# Reading a Basic Surface: An Antibody Against a Bacterial Response Regulator

Let's begin with the surface the binder covered. It was a mostly helical face with neighbouring loops, crowded with arginine and lysine. Among those positive charges lay a few small or greasy side chains, a histidine and some hydroxyl-bearing residues. A binder here had to satisfy charge and still find something to pack against.

The target was a response regulator transcription factor from Micrococcales, possibly one domain of it. Proteins of this family typically control genes by binding DNA. The binder was an antibody Fv, a heavy-chain and a light-chain variable domain, numbered sequentially along each chain.

Every structure here was modelled, and any binding effect I mention was predicted by computer, not measured.

Target sequence: MRRGGEASRLIGVVGDPDAALAELTSRERQVLDLLAEGLSNGQIAQRLYISTKTASVHVSAILRKLGVASRTEAAVLATRQVA

Starting binder: VH: QVQLQESGPGLVKPSQTLSLTCSFSGFSLSSSDDEIGWIRQPSGKGLEWLAHISSDGETDYNPSLKSRLTISKDTSKNQVSLKITSVTAADTAVYFCARSMDKKGGLEDWGQGTLVTVSS VL: DIQMTQSTSSLSASVGDRVTITCRASQDIDKILSWYQQKPGKAVKLLIYYTDYLQSGVPSRFSGSGSGTDYTLTISSLQQEDFATYFCLQTFSDLYTFGQGTKLEIK

In silico complex, binder last:
Amino acid sequence: MRRGGEASRLIGVVGDPDAALAELTSRERQVLDLLAEGLSNGQIAQRLYISTKTASVHVSAILRKLGVASRTEAAVLATRQVA
Amino acid sequence: QVQLQESGPGLVKPSQTLSLTCSFSGFSLSSSDDEIGWIRQPSGKGLEWLAHISSDGETDYNPSLKSRLTISKDTSKNQVSLKITSVTAADTAVYFCARSMDKKGGLEDWGQGTLVTVSS
Amino acid sequence: DIQMTQSTSSLSASVGDRVTITCRASQDIDKILSWYQQKPGKAVKLLIYYTDYLQSGVPSRFSGSGSGTDYTLTISSLQQEDFATYFCLQTFSDLYTFGQGTKLEIK
């Protein structure tokens, strides 16, 4: 008897971006969407009425949660580029 | 290995200026992401944040103490300094410096603290 | 100013217990909260940042949770070396403020 489905999740893939995107809070998703539009941390801070430091903390947490090294990589994930 | 160590005068008389130095190693204040901050703890009391300075020289101060505080850095010596003017017995505390990576939102590496007593 | 309140100043527990320590902010701090361990004679140690991210080198029995104004630190199975004072810190605002601390005593 074969069971389909769960082997990839049991491997513990750190870089599963779809699962990580689903785990973002609504504030984190707001921040991700703004950085995907090309806003700087200062511009994100202005838009959300938070400090630039707070925006930086959110951006860093999002990058870590998504398992990416850069804002550009995060932006690509947020937009789900179609090639 | 990241290390921070505070040094200070031990004993200061009221109305004088308290000068503290944080010497650090194992990292450099070369990126805008890194900060060094000062925190104090009066005996039997909680922690109070005082100030921090970033690698690009931006400073933030506790507003209730801002008129008496000056934080500065000397990157060639890997040192950050804090001055507190016009000290009183209320400034008696253990003083800590700590490294913050601004993007984590936390104080990730701390020194062991140095006791400063303000007494006539 | 954002006030951080740790409603329990002292807590007693036994080795092996599950322990929770709470921290309440006077306003929403957007998950920008960290937890620290202080032991006499030792440097203060960061345990948890951004509510629930475990700092490198911290045992996995430590975890954090919360949102809005209510945050918790959990020790899933208390060990002898875990007796200490635990503080929360908010860095959401430019004025950083700590909770007053919770002393965890091992029976």

In the starting model, heavy-chain E35 and D60 both formed salt bridges with target K53, and heavy-chain H52 hydrogen-bonded to it. Light-chain D30 paired with target R27. Light-chain Y50 reached target E28, V57, H58 and A61, while light-chain Y53 and F92 packed nearby. That was our template.

## Variant 1: heavy-chain 60 and 103, light-chain 54

Three replacements came together: D to S at heavy-chain position 60, K to G at heavy-chain position 103, and L to F at light-chain position 54. D60 had held target K53 in a salt bridge, K103 had packed against target S56, and L54 had no steady contact.

This variant was predicted to bind more strongly than the template, so all three replacements were carried forward. S60 touched nothing steadily and G103 made only faint contacts, but F54 now packed on target R2 and R3. Removing a lysine from a basic neighbourhood may have helped, as may the new aromatic ring; the trio can't be separated.

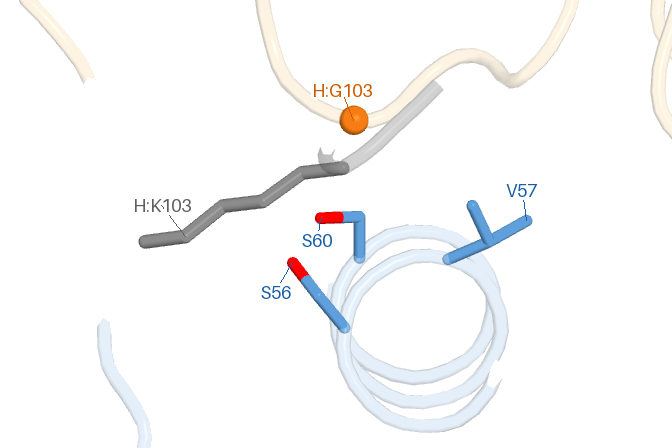
K to G at heavy-chain position 103, near target S56, V57 and S60, with the old side chain in gray, the new one in orange and target residues in blue. Throughout, dashed lines are the polar contacts of just the one model drawn; some don't hold up in repeat predictions, and the text doesn't count them.

## Variant 2: light-chain 49 and 53

Next came Y to W at light-chain position 49 and Y to P at light-chain position 53. Y49 had only grazed target R64. Y53 had packed on target R3, A61 and R64, and its side chain had hydrogen-bonded to the backbone of A61.

The pair was likely a serious setback, and the template stayed as it was. W49 had no steady contact, and P53 kept only a light brush with R64. Proline is smaller and has no aromatic ring, which probably cost contact at 53, though the two changes were not tested apart.

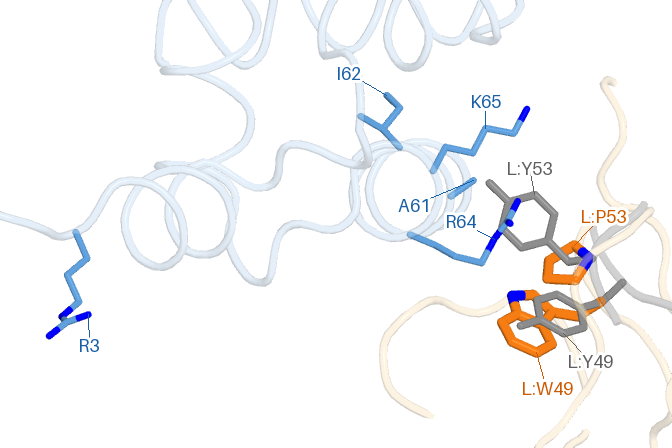
Y to W at light-chain position 49 and Y to P at light-chain position 53, with target R3, A61, I62, R64 and K65.

## Variant 3: light-chain 54, 92 and 96

Here leucine went in three times, replacing F54, F92 and Y96 of the light chain. F54 had packed on target R2 and R3. F92 had packed on target I50 and T54, with a backbone hydrogen bond to T54. Y96 had hydrogen-bonded to target K53.

Relative to the template, the triple replacement greatly weakened the predicted association with the target, and it was dropped. L92 still packed on T54, but L54 and L96 had no steady contact. Leucine has no polar side-chain group with which to replace tyrosine's hydrogen bond to K53, a likely part of the loss.

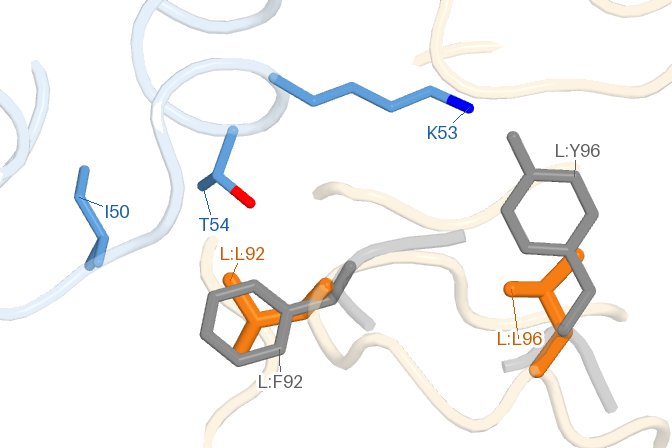
F to L at light-chain position 92 and Y to L at light-chain position 96, with target I50, K53 and T54.

## Variant 4: light-chain 53

Now a single replacement: Y to F at light-chain position 53. We have met this tyrosine already, packing on target R3, A61 and R64 and hydrogen-bonding to the backbone of A61.

The replacement was predicted to render the binder more potent at binding the target, and F53 joined the template. The ring now packed on A61, R64 and K65. It gave up the hydrogen bond, and light-chain D52 lost its salt bridge with R3, while light-chain Y49 gained a hydrogen bond to R64. Perhaps the less polar ring simply suited this packed spot better; the contacts alone don't settle it.

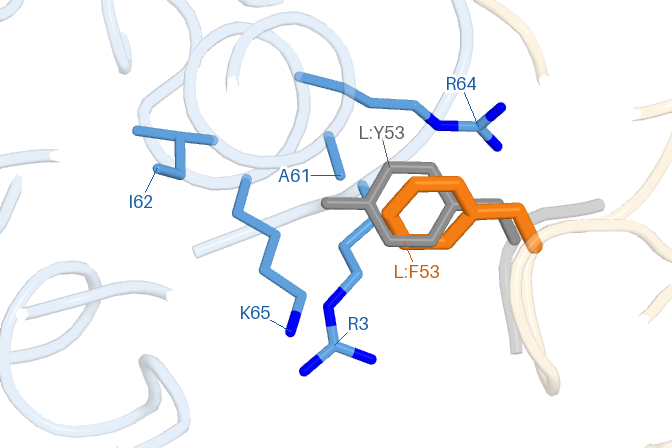
Y to F at light-chain position 53, with target R3, A61, I62, R64 and K65.

## Variant 5: light-chain 30, 92 and 94

Three light-chain replacements followed: D to E at position 30, F to Q at position 92, and D to E at position 94. D30 had a salt bridge with target R27 and a hydrogen bond to target H58. F92 had packed on target T54 and hydrogen-bonded to it through its backbone. D94 had lightly touched target K53.

If these were applied together, binding was expected to stay flat, so none was kept. E30 held both polar contacts, Q92 added a side-chain hydrogen bond to T54, and E94 packed on K53. Keeping the negative charge at 30 and 94 probably helped preserve the balance.

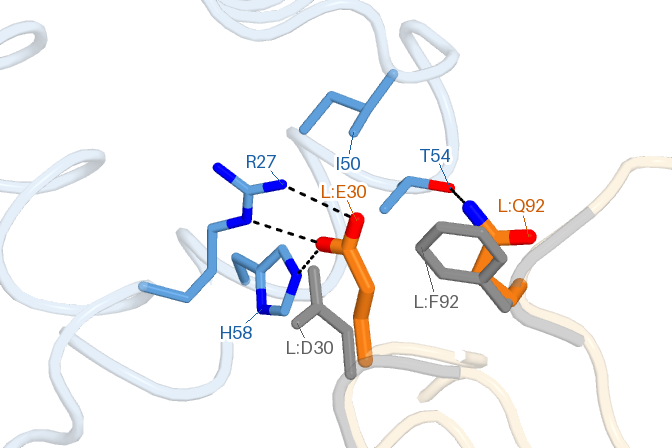
D to E at light-chain position 30 and F to Q at light-chain position 92, with target R27, I50, T54 and H58.

## Variant 6: light-chain 50

This variant changed Y to Q at light-chain position 50. Y50 had hydrogen-bonded to target E28 and H58 and packed on E28, V57, H58 and A61.

The likely effect was that binding got much weaker, and Y50 stayed. Q50 packed only on V57. Glutamine is polar but has no aromatic ring, so it probably could not replace tyrosine's combination of broad packing and hydrogen bonding. With just one replacement made, the predicted loss belongs to this position.

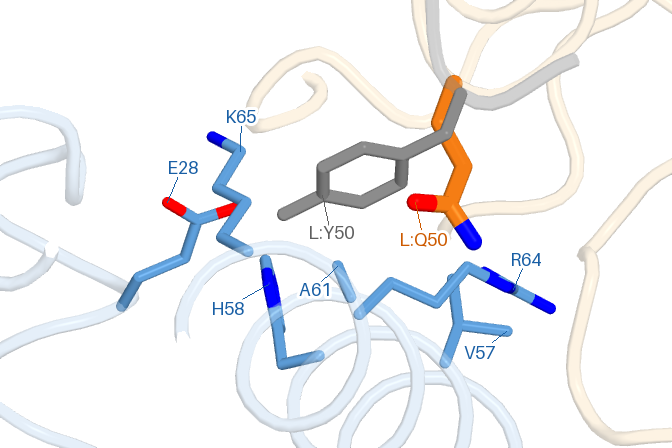
Y to Q at light-chain position 50, with target E28, V57, H58, A61, R64 and K65.

## Variant 7: light-chain 92

Back to light-chain position 92, this time alone, with F to Y. The phenylalanine had packed on target T54 and made its backbone hydrogen bond there.

The variant would presumably show binding on par with the template, which was left unchanged. Y92 kept both contacts. The two residues share an aromatic ring, and the extra hydroxyl found no new partner in the model.

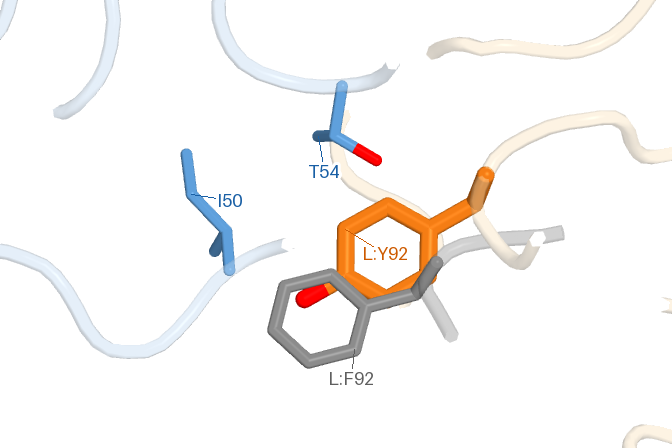
F to Y at light-chain position 92, with target I50 and T54.

## Variant 8: heavy-chain 104 and light-chain 30

Two replacements were paired: K to Y at heavy-chain position 104 and D to E at light-chain position 30. K104 had lightly touched target V57 and S60. D30 had packed on target R27 and H58, with a salt bridge to R27 and a hydrogen bond to H58.

The pair was likely an improvement, and both entered the template. Y104 packed on target R3, while E30 kept its salt bridge, its hydrogen bond and its packing on R27. Exchanging a lysine for a neutral aromatic residue plausibly eased repulsion on this basic surface, but the share owed to each replacement remains unknown.

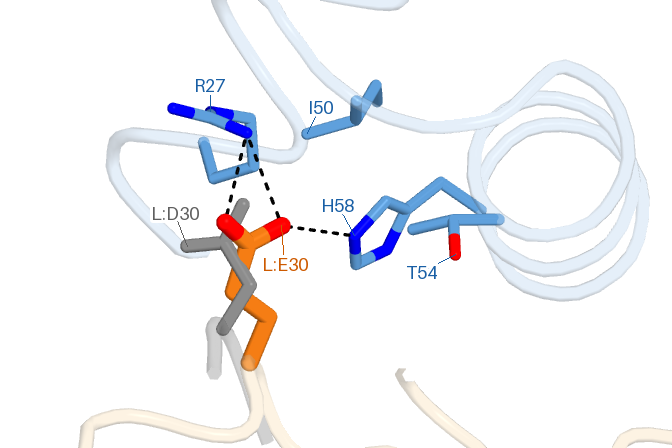
D to E at light-chain position 30, with target R27, I50, T54 and H58.

## Variant 9: heavy-chain 60 and light-chain 92

S to Y at heavy-chain position 60 was combined with F to Y at light-chain position 92. S60 had no steady contact; F92 had packed on target I50 and T54, with its backbone hydrogen bond to T54.

Relative to the template, the pair did not alter the predicted association with the target, and neither was adopted. Y60 still reached nothing steadily, and Y92 preserved every contact of the phenylalanine. With the interface so little changed, a flat result is unsurprising.

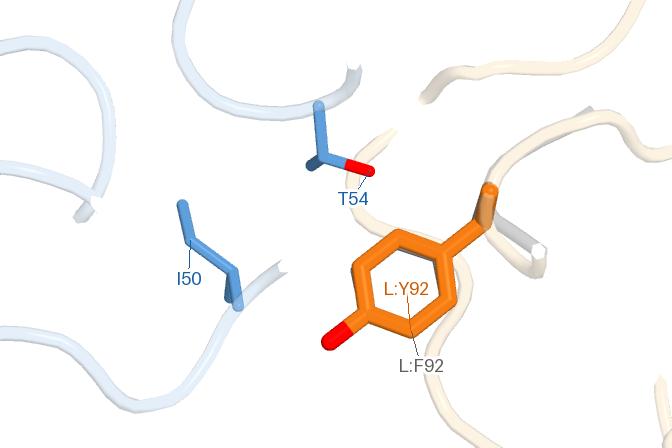
F to Y at light-chain position 92, with target I50 and T54.

## Variant 10: light-chain 30 and 53

Two earlier residues returned: E to D at light-chain position 30 and F to Y at light-chain position 53. E30 had packed on and salt-bridged target R27 and hydrogen-bonded to H58; F53 had packed on target A61, R64 and K65.

The pair was predicted to render the binder far less potent at binding the target, so E30 and F53 remained. D30 lost the salt bridge, and Y53 packed only on R64. Aspartate's shorter side chain may have reached R27 less well in this pose, but both changes could have contributed.

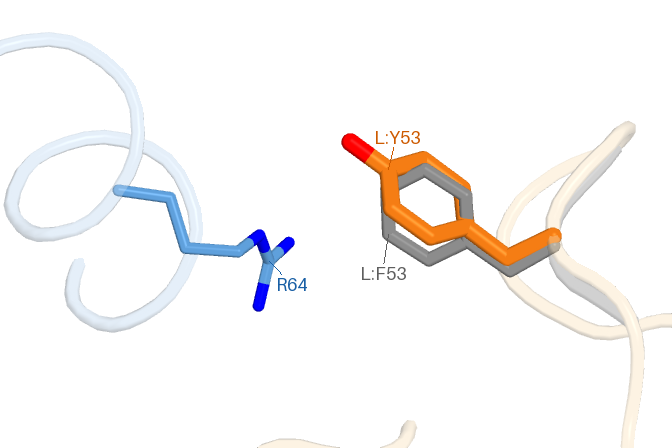
F to Y at light-chain position 53, with the old binder laid onto the new pose beside target R64.

## Variant 11: heavy-chain 104 and light-chain 53

The next pair was Y to P at heavy-chain position 104 and F to M at light-chain position 53. Y104 had packed on target R3, and F53 on target A61, R64 and K65.

If the pair was applied, binding was expected to go down sharply, and the template held. M53 retained all three of the phenylalanine's contacts, whereas P104 left R3 and packed on A61. The loss of an aromatic side chain at 104 is one plausible cause, though this pair alone can't prove it.

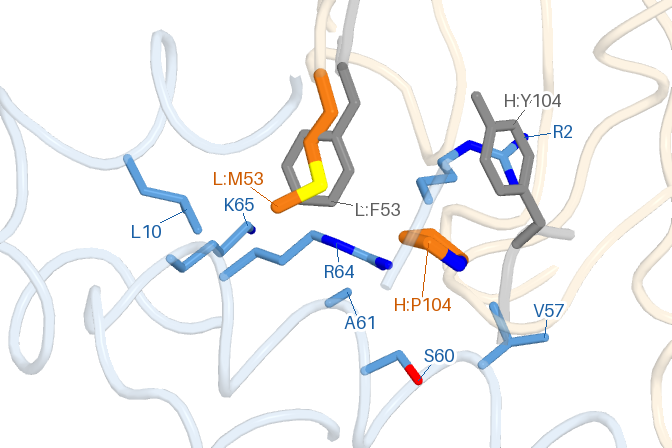
Y to P at heavy-chain position 104 and F to M at light-chain position 53, with target R2, L10, V57, S60, A61, R64 and K65.

## Variant 12: heavy-chain 27, light-chain 49 and 53

Methionine returned at light-chain position 53, now alongside F to Y at heavy-chain position 27 and Y to F at light-chain position 49. F27 had no steady contact, Y49 had hydrogen-bonded to target R64, and F53 had packed on target A61, R64 and K65.

The likely effect was that binding got neither stronger nor weaker, and nothing was carried forward. Y27 remained out of contact, F49 packed on R64 without the hydrogen bond, and M53 again kept its neighbours. Methionine is also large and nonpolar, which may be why it was tolerated in this combination.

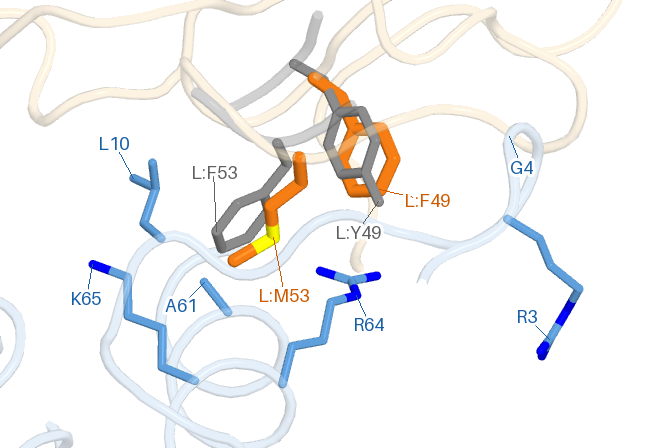
Y to F at light-chain position 49 and F to M at light-chain position 53, with target R3, G4, L10, A61, R64 and K65.

## Variant 13: heavy-chain 102

A single replacement again: D to V at heavy-chain position 102. The aspartate had hydrogen-bonded to target S56.

This variant would presumably bind on par with the template, and D102 was retained. V102 only skimmed S56, as expected for a side chain that cannot hydrogen-bond. That contact therefore seems to have contributed little to the prediction.

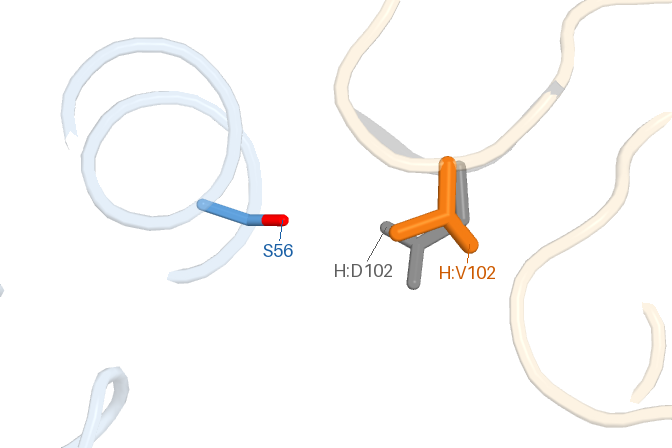
D to V at heavy-chain position 102, with target S56.

## Variant 14: heavy-chain 35 and light-chain 53

Here E to Y at heavy-chain position 35 was joined by F to I at light-chain position 53. E35 had formed a salt bridge with target K53, and F53 had packed on target A61, R64 and K65.

The pair was likely a major setback, and the template stood. I53 still packed on the same three residues, but Y35 barely met K53. Tyrosine has no negative charge to offer that lysine, which makes the lost salt bridge a reasonable suspect, if not an isolated one.

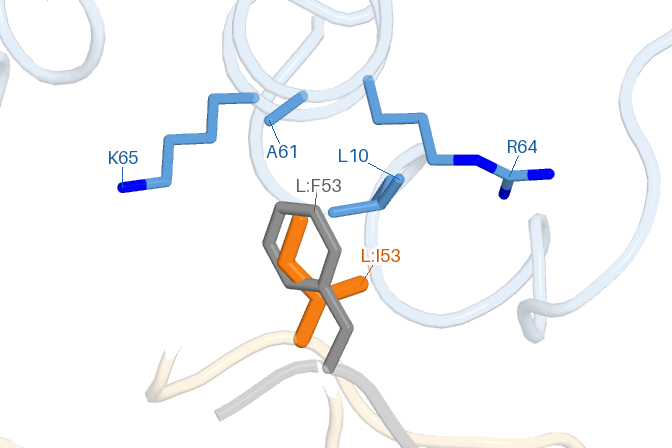
F to I at light-chain position 53, with target L10, A61, R64 and K65.

## Variant 15: heavy-chain 104

Heavy-chain position 104 was then changed on its own, from Y to W. The tyrosine had packed on target R3.

Relative to the template, the replacement weakened the predicted association with the target, and Y104 stayed. W104 packed on target S60 and A61 instead, and light-chain E30 lost its packing on R27. Tryptophan's greater bulk may have fitted less well here, so aromaticity alone was apparently not enough.

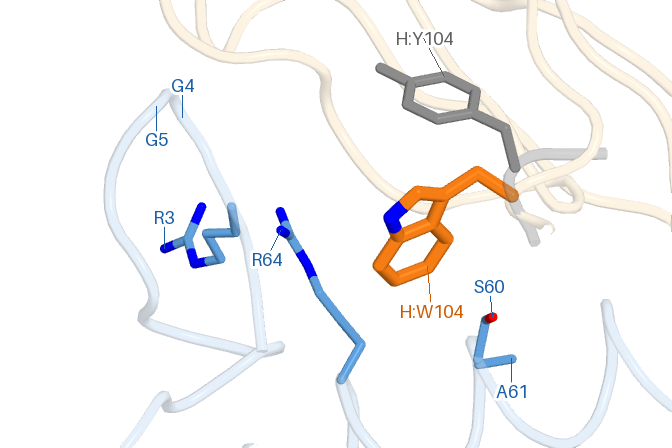
Y to W at heavy-chain position 104, with target R3, G4, G5, S60, A61 and R64.

## Variant 16: light-chain 32, 53 and 92

Three light-chain residues changed at once: I to N at position 32, F to V at position 53, and F to T at position 92. I32 had packed on target T54, V57 and H58; F53 on A61, R64 and K65; and F92 on I50 and T54.

The trio was predicted to render the binder far less potent at binding the target, and all three replacements were dropped. The model also gave no placement reliable enough for reading new contacts. Together the changes removed much nonpolar bulk, a likely reason, but no single one can be blamed.

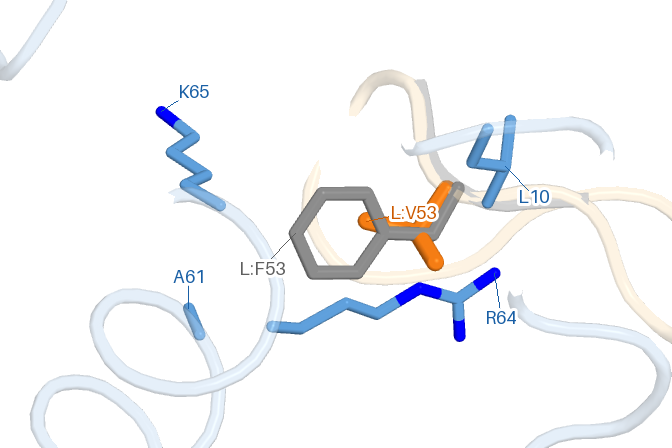
F to V at light-chain position 53, with the variant laid onto the earlier design's pose near target L10, A61, R64 and K65.

## Variant 17: heavy-chain 105 and light-chain 94

This pair was G to V at heavy-chain position 105 and D to Q at light-chain position 94. G105 had lightly touched target V57, and D94 had done the same with target K53.

If both were applied, binding was expected to go down steeply, so neither was kept. V105 lost its faint contact, Q94 kept its own, and neighbouring heavy-chain Y104 now packed on V57 and S60. These contacts don't explain so large a drop; valine's added bulk in the loop is only a possibility.

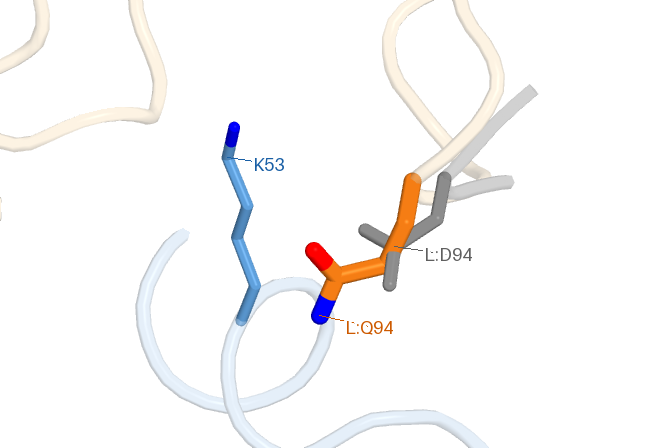
D to Q at light-chain position 94, with target K53.

## Variant 18: heavy-chain 108

E to T at heavy-chain position 108 replaced a residue with no steady target contact.

The likely effect was that binding got neither stronger nor weaker, and E108 was retained. T108 touched nothing either. Heavy-chain E35 now also packed on target K53, and light-chain F54 on target G4, without a predicted benefit. Distance from the target probably explains the indifference at 108.

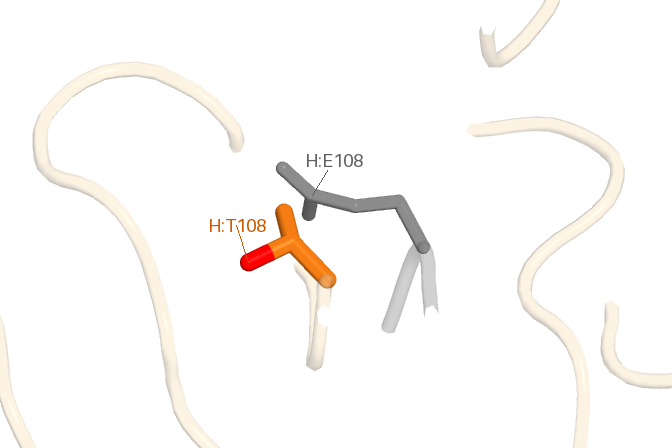
E to T at heavy-chain position 108, where no target residue is close enough to be drawn.

## The design that emerged

The best design overall was the template set by variant 8. It carried S60, G103 and Y104 in the heavy chain, and E30, F53 and F54 in the light chain. Its predicted binding was far stronger than the starting design's, and its modelled interface was well defined.

Final binder: VH: QVQLQESGPGLVKPSQTLSLTCSFSGFSLSSSDDEIGWIRQPSGKGLEWLAHISSDGETSYNPSLKSRLTISKDTSKNQVSLKITSVTAADTAVYFCARSMDGYGGLEDWGQGTLVTVSS VL: DIQMTQSTSSLSASVGDRVTITCRASQDIEKILSWYQQKPGKAVKLLIYYTDFFQSGVPSRFSGSGSGTDYTLTISSLQQEDFATYFCLQTFSDLYTFGQGTKLEIK

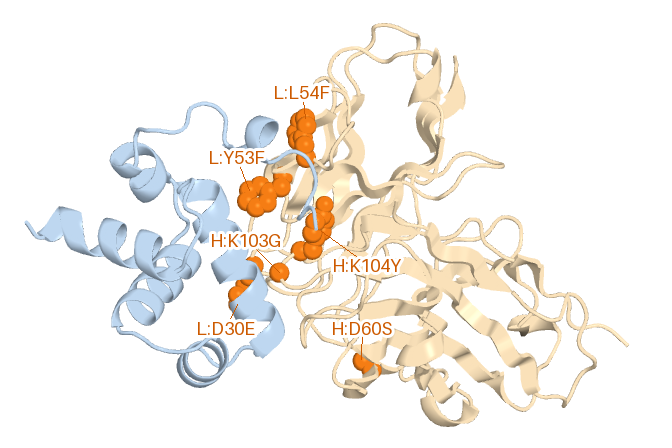
The whole final complex, with the target in pale blue, the binder in pale orange and the side chains that differ from the start as orange spheres.

## What this target wants from a binder

The predictions favor acids at certain spots facing the target's positive charges. Light-chain position 30 worked with aspartate or glutamate facing R27, though returning to aspartate alongside Y53 went badly. Heavy-chain E35 probably matters for K53, but its loss was tested only with another change. Not every acid counted: heavy-chain D60 was given up within a combination that was predicted to gain.

They favor tyrosine at light-chain position 50 most clearly: it both packs and hydrogen-bonds, and glutamine alone was a poor substitute. At light-chain position 53, phenylalanine beat tyrosine directly, and methionine was tolerated in one combination. Light-chain position 92 accepted either phenylalanine or tyrosine. Light-chain F54, I32 and Y96 also look useful, though only grouped changes speak for them.

At heavy-chain position 104, tyrosine is favored over tryptophan, and proline fared badly in a pair. Heavy-chain positions 102 and 108 appear more forgiving.

What to avoid, on these predictions, is shrinking the light chain's nonpolar and aromatic contacts, or giving up the acids at light-chain 30 and heavy-chain 35. Adding lysines toward this basic surface also looks unwise, although the gains that came with removing them were never isolated.